# A minibinder against a PadR-family transcription regulator

The target is the transcription regulator PadR N-terminal domain-containing protein from Eubacteriales.

Target sequence: MKNMASLEETIKENFRYGITDMLILKLLTEEDKYVYQITRDLEEKSNGVFKVSKVSLYIPLNRMAQRHFVEEYKMPIKGGRYRKYYRITETGRNYLNFMEKEYRALHKSTLQIMRGGTETPPRGKAN

Starting binder sequence: NQTKEETAYIKAFYRKRLIEVESIIKKLDARAKYNDPIYGGDDDEKYILKGLKKMKKKILKIIA

Predicted starting complex, target first:
Amino acid sequence: MKNMASLEETIKENFRYGITDMLILKLLTEEDKYVYQITRDLEEKSNGVFKVSKVSLYIPLNRMAQRHFVEEYKMPIKGGRYRKYYRITETGRNYLNFMEKEYRALHKSTLQIMRGGTETPPRGKAN
Amino acid sequence: NQTKEETAYIKAFYRKRLIEVESIIKKLDARAKYNDPIYGGDDDEKYILKGLKKMKKKILKIIA
Repeated sequence: MKNMASLEETIKENFRYGITDMLILKLLTEEDKYVYQITRDLEEKSNGVFKVSKVSLYIPLNRMAQRHFVEEYKMPIKGGRYRKYYRITETGRNYLNFMEKEYRALHKSTLQIMRGGTETPPRGKAN
Repeated sequence: NQTKEETAYIKAFYRKRLIEVESIIKKLDARAKYNDPIYGGDDDEKYILKGLKKMKKKILKIIA
């Protein structure tokens, strides 16, 4: 975490806030994951746009656990230690589906306004 | 050189973040105190708790 905050960084965080939740839920539909896997997958699959530290990731994960979108469990690993995994719930899958639909509509509308056009972009219905 | 409005916006954002961070710190402190057989005393959660306390200190400086 940086020692000073700027307006640009705060705006960037605001843009990413809700999208980060959606992306985490999407990753958890592939398999149950522990925190390090989530941070790695976010960074790799976003080409570095979504860099979220292991510590910072607890913020959205705790929020989504409180909302019952995810649940945590421990798996034993070598050396008598445990690893905490996250699993998406049925409620979380419903939320993810809603978020994907809202994001697609927002993305399509945003592109229309930013381009100043009267046409619907072809990619607004990506499958 | 931030304006007064920009400073207020930044502080409002971090005040909301502080609430979330403090909630997690309280949860993890309680797990450690109760010696939870699954989550208490976990080295990973100890690392996260330490990191969150550092984050809280930085946020408090921002909103001061």

Every structure and change in binding described here is predicted by computation, not measured.

## The two binder helices

The first mutant carries the binder edits Asp44→Leu, Ile48→Gly and Lys58→Glu, all in helix 2. Ile48 rests against target Lys54, Val55 and Tyr58, while the other two make little contact. By the score it is far inferior to the start, which remains the working design. No reliable pose emerges. Glycine probably removes hydrophobic packing and weakens the helix, though its effect is not isolated.

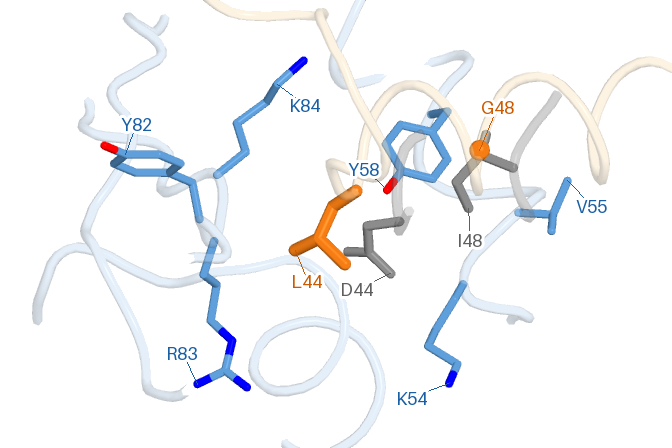
Ile48→Gly and Asp44→Leu near target Lys54, Val55 and Tyr58, with old side chains gray, new ones orange and target residues blue. In every panel, a dashed line is a polar contact in that particular model; some don't hold up in repeat predictions, and the text doesn't count them.

In helix 1, Glu6→Ile and Tyr9→Trp alter two residues touching target Leu7, and Ile24→Phe alters one against target Tyr58, Ile59 and Asn62. Together they are inferior by the score. The new side chains keep these neighbors, but Trp9 lacks the tyrosine's hydrogen bond to target Asn14, and binder Gln2 and Ile48 lose contacts. The added bulk may shift how the binder sits.

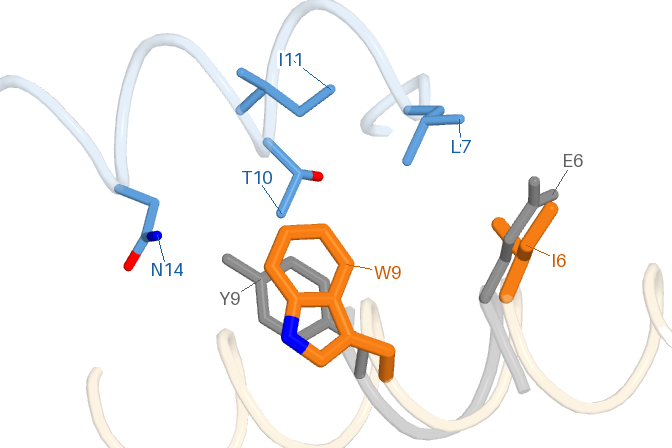
Tyr9→Trp and Glu6→Ile beside target Leu7, Thr10, Ile11 and Asn14.

Glu6→Leu, Arg17→Phe and Leu52→Gly replace residues touching target Leu7, Ile59 and Val55, respectively. This mutant is far inferior by the score. It cannot be placed confidently on the target. Glycine in helix 2 is again a suspect, but the other edits may contribute.

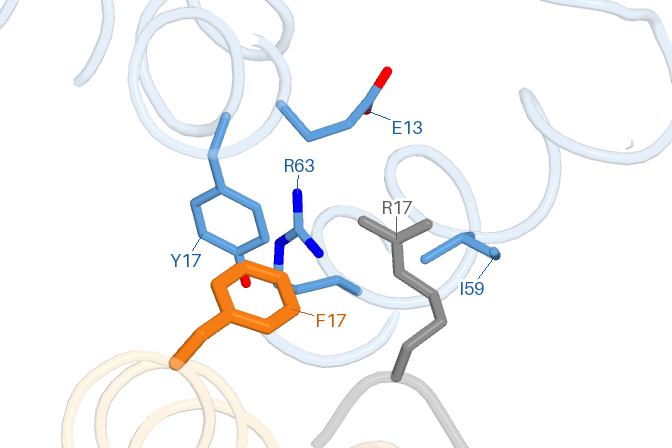
Arg17→Phe, laid onto the earlier design's pose, near target Glu13, Tyr17, Ile59 and Arg63.

Arg17→Lys alone keeps the positive charge beside target Ile59. The score is about level, and the edit is not kept. Lys17 still touches Ile59 and adds a salt bridge to target Glu13, which apparently brings little net benefit.

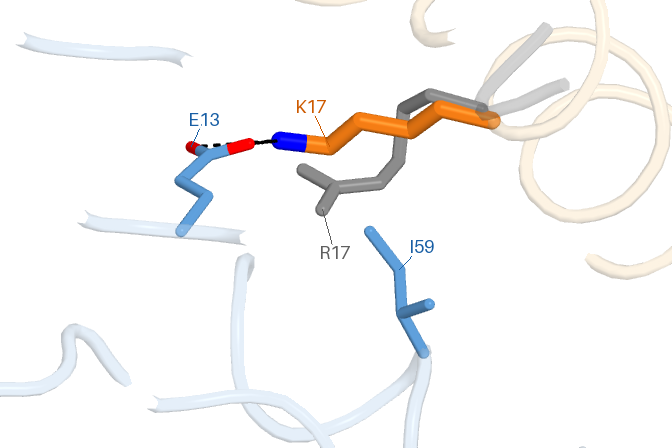
Arg17→Lys with target Glu13 and Ile59.

Ile24→Ala shortens the side chain facing target Tyr58, Ile59 and Asn62. Superior by the score, this mutant becomes the working design. Ala24 gives up only Ile59, while binder Ser23 gains a hydrogen bond to Asn62 and binder Glu20 settles against target Tyr17 and Arg63. The smaller residue probably lets helix 1 sit closer.

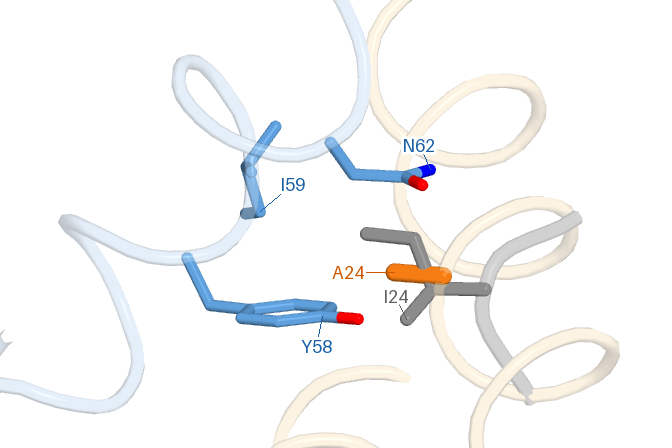
Ile24→Ala facing target Tyr58, Ile59 and Asn62.

Lys58→Glu reverses a helix 2 charge that has no stable target partner. The score hardly moves, and lysine stays. Glutamate finds no partner either, which likely explains the indifference.

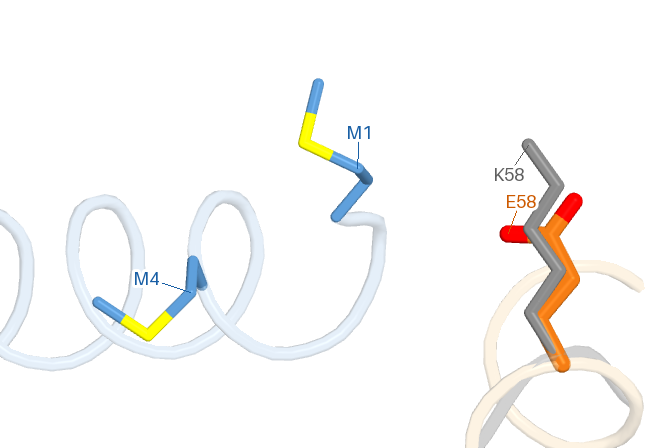
Lys58→Glu with target Met1 and Met4.

Tyr47→Phe removes the hydroxyl from a helix 2 ring lying against target Lys54 and Val55. The two designs are comparable by the score, so tyrosine stays. Phenylalanine keeps both contacts, suggesting that the hydroxyl adds little.

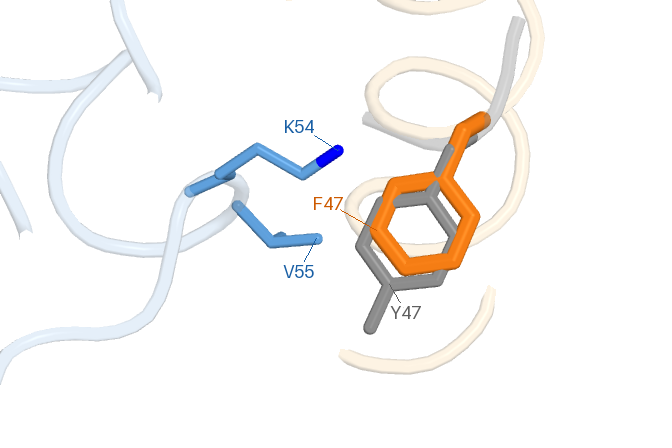
Tyr47→Phe against target Lys54 and Val55.

## The charged contacts and the target's N-terminus

The next mutant combines Ile10→Asp, Glu20→Lys and Glu45→Leu. Ile10 touches target Ala5 and Leu7, while Glu20 and Glu45 form salt bridges with target Arg63 and Lys84, respectively. It proves far inferior by the score. Its pose is uncertain, plausibly because it puts a charge into a nonpolar contact and removes two acids facing basic residues.

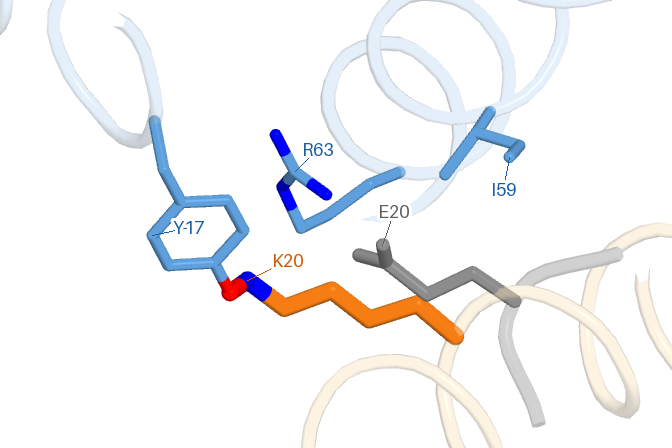
Edit Glu20→Lys near target Tyr17, Ile59 and Arg63.

Tyr14→Asn, Arg17→Leu and Glu20→Asp in helix 1 come with Ile38→Glu in the connecting loop. Tyr14 touches target Ala5, Arg17 pairs with target Glu13, Glu20 meets target Tyr17, Ile59 and Arg63, and Ile38 has no regular partner. The combination is superior by the score, and all four edits enter the working design. Asn14 hydrogen-bonds to the backbone of target Met4, Leu17 meets target Met1, Asp20 keeps the Arg63 bridge, and Glu38 pairs with target Lys74. Any of these could account for the gain.

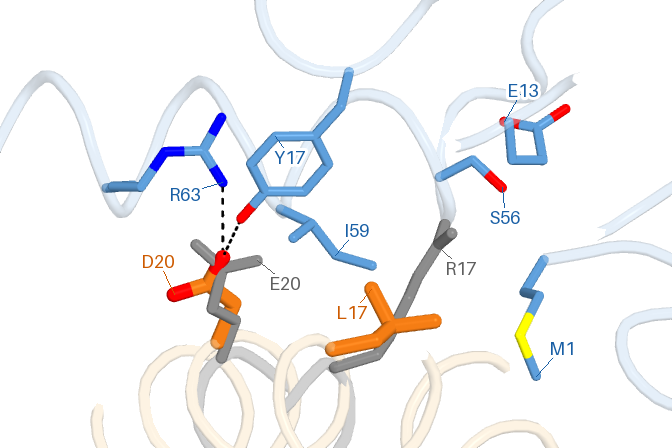
Glu20→Asp and Arg17→Leu among target Met1, Glu13, Tyr17, Ile59 and Arg63.

Arg31→Met neutralizes a helix 1 residue that bridges to target Glu72 but lies near the like charge of target Lys84. By the score, the mutant is inferior. Met31 only grazes target Lys74, whose salt bridge passes from binder Glu38 to Glu45. Losing the Glu72 pairing seems to outweigh any relief from repulsion.

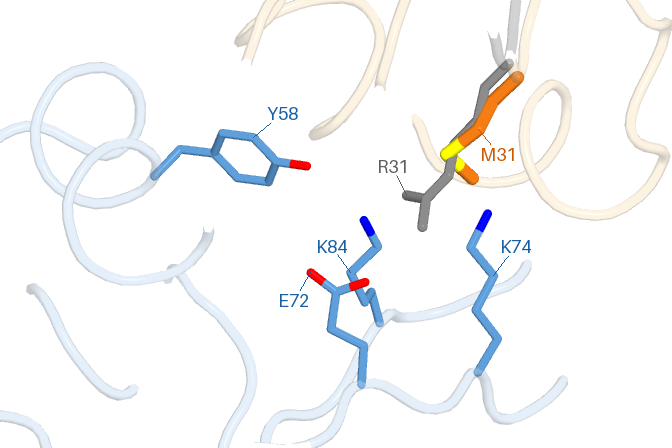
Arg31→Met near target Tyr58, Glu72, Lys74 and Lys84.

Tyr9→Leu, Asn14→Ala, Lys27→Arg and Glu38→Lys are made together. Tyr9 covers target Leu7, Thr10 and Ile11, and the other three bond with target Met4, Glu72 and Lys74, respectively. The result is far inferior by the score. Arg27 keeps its bridge and hydrogen-bonds to target Asn62, but Leu9 reaches only Leu7, Ala14 loses the backbone bond, and Lys38 disengages. These losses probably add up.

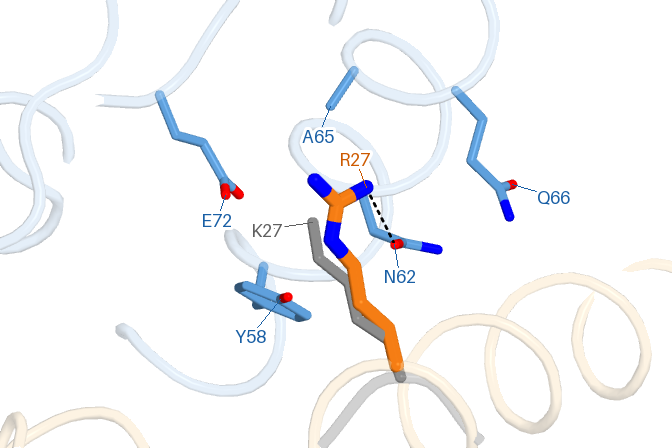
Lys27→Arg near target Tyr58, Asn62, Gln66 and Glu72.

Leu17→Arg, Asp20→Glu and Ala24→Ile restore three starting residues, alongside Arg31→Met. The outgoing residues touch, in order, target Met1, Ile59 and Arg63, Tyr58 and Asn62, and Glu72. The score marks this mutant as far inferior. Glu20 and Ile24 still engage the target, but Arg17 and Met31 do not, and binder Tyr9, Phe13 and Asn14 each lose a contact. The drop exceeds that of Arg31→Met alone, consistent with the earlier preference for Ala24.

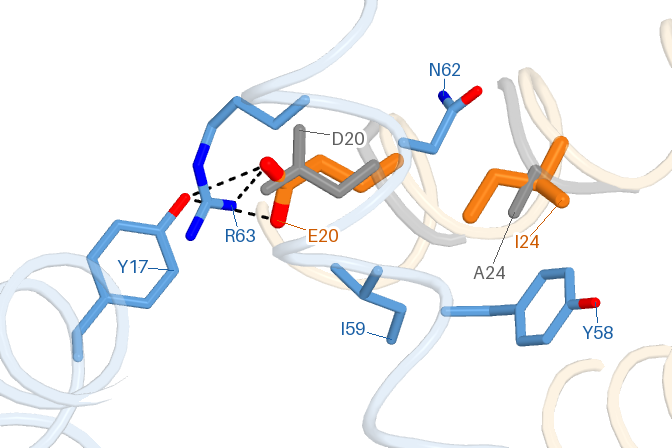
Asp20→Glu and Ala24→Ile against target Tyr17, Tyr58, Ile59, Asn62 and Arg63.

## The binder loop and the target's strands

Asp42→Trp replaces a loop residue that brushes target Tyr82, Arg83 and Lys84. It is inferior by the score. Tryptophan lies against target Lys74, Tyr82 and Lys84, but binder Arg31 loses its bridge to target Glu72. This basic patch may suit an acid better than extra hydrophobic surface.

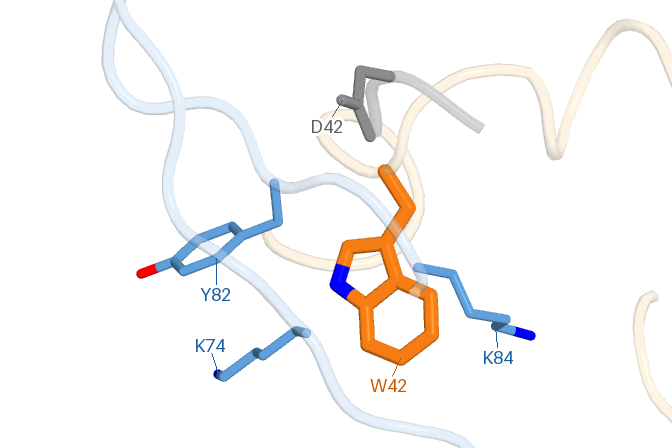
Asp42→Trp by target Lys74, Tyr82 and Lys84, with the old binder laid onto the new pose.

Asn1→His at the binder's N-terminus accompanies Tyr39→Gln and Gly41→Leu in the loop. Gly41 grazes target Tyr82, and the others have no lasting contact. This mutant is superior by the score and becomes the working design. His1 stays free, and Gln39 and Leu41 only skim target Lys74, so their own contacts do not explain the gain. The loop may resettle, since binder Pro37 now meets Tyr82 and binder Glu38 trades its Lys74 salt bridge for a backbone hydrogen bond.

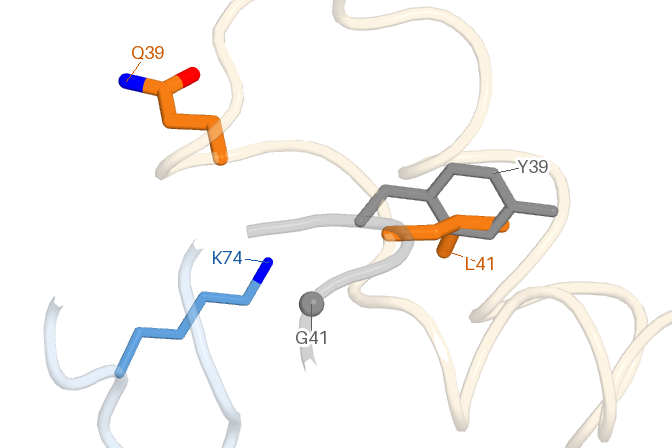
Gly41→Leu and Tyr39→Gln by target Lys74, with the old binder laid onto the new pose.

Pro37→Ser and Asp42→Leu are combined with Gly51→Gln in helix 2. Pro37 touches target Tyr82, Asp42 meets target Arg83 and hydrogen-bonds to the Lys84 backbone, and Gly51 brushes target Val55. By the score the combination is inferior. All three positions gain contacts, but the Lys84 hydrogen bond disappears. As with tryptophan, more packing at position 42 may not replace the aspartate, and losing proline could also loosen the loop.

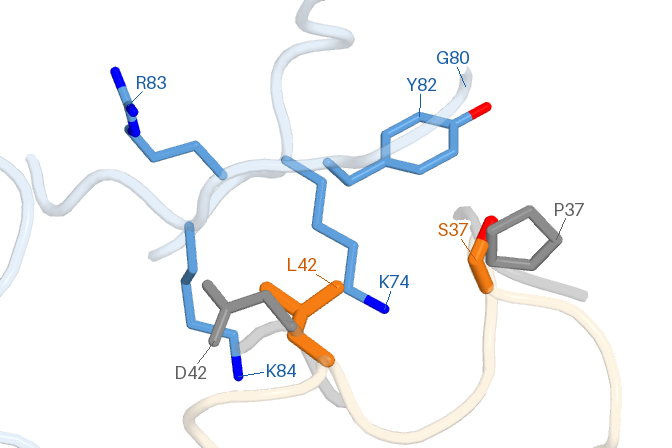
Asp42→Leu and Pro37→Ser beside target Lys74, Tyr82, Arg83 and Lys84.

Ile10→Leu, Pro37→Trp and Leu41→Tyr change residues that touch target Ala5, Ser6 and Leu7, rest on target Tyr82, and skim target Lys74, respectively. The mutant is far inferior by the score. Leu10 shifts to target Thr10, the new aromatics make little contact, and binder Gln2 and Asn14 lose their hydrogen bonds to the target backbone. Both ends of the interface appear disturbed.

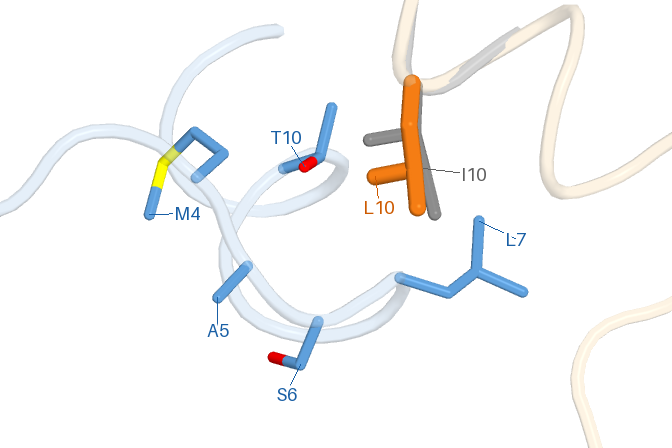
Ile10→Leu near target Met4, Ala5, Ser6, Leu7 and Thr10.

## The whole interface

The best design carries Asn1→His, Tyr14→Asn, Arg17→Leu, Glu20→Asp, Ile24→Ala, Ile38→Glu, Tyr39→Gln and Gly41→Leu. It is far superior to the start by the score, and its interface is predicted with confidence.

Final binder sequence: HQTKEETAYIKAFNRKLLIDVESAIKKLDARAKYNDPEQGLDDDEKYILKGLKKMKKKILKIIA

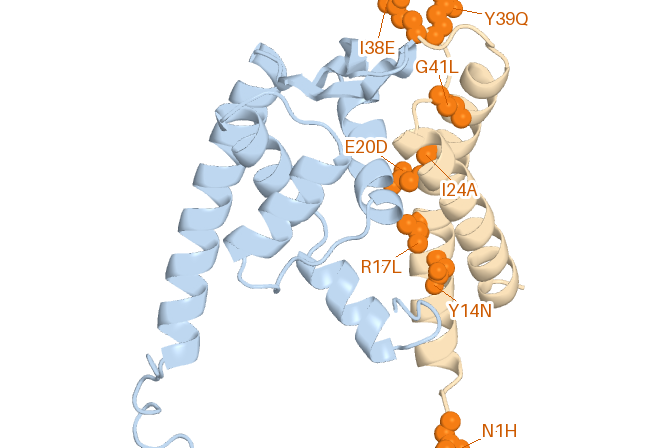
The final complex, with the target pale blue, the binder pale orange and side chains that differ from the start as orange spheres.

The predictions favor a binder that covers three patches. At the target's N-terminal end, binder Tyr9, Ile10 and Phe13 supply aromatic and branched packing, while Gln2 and Asn14 hydrogen-bond to the target backbone. Along the target helix from Lys54 to Gln66, the favored binder has an acid at 20, hydrophobic side chains at 48 and 52, and a small residue at 24, the only gain traced to a single edit. Facing the target's strands, it keeps basic residues at 27 and 31, proline at 37, and acids at 38, 42 and 45. Arginine is favored over methionine at 31, although its bridge to target Glu72 is absent from the final model.

The predictions argue against bulk at binder position 24 and hydrophobic replacements for Asp42, even when they add contacts. On evidence from combined edits only, they also disfavor glycine at 48 or 52, positive charge at 20 or 38, and replacing Tyr9 or Ile10.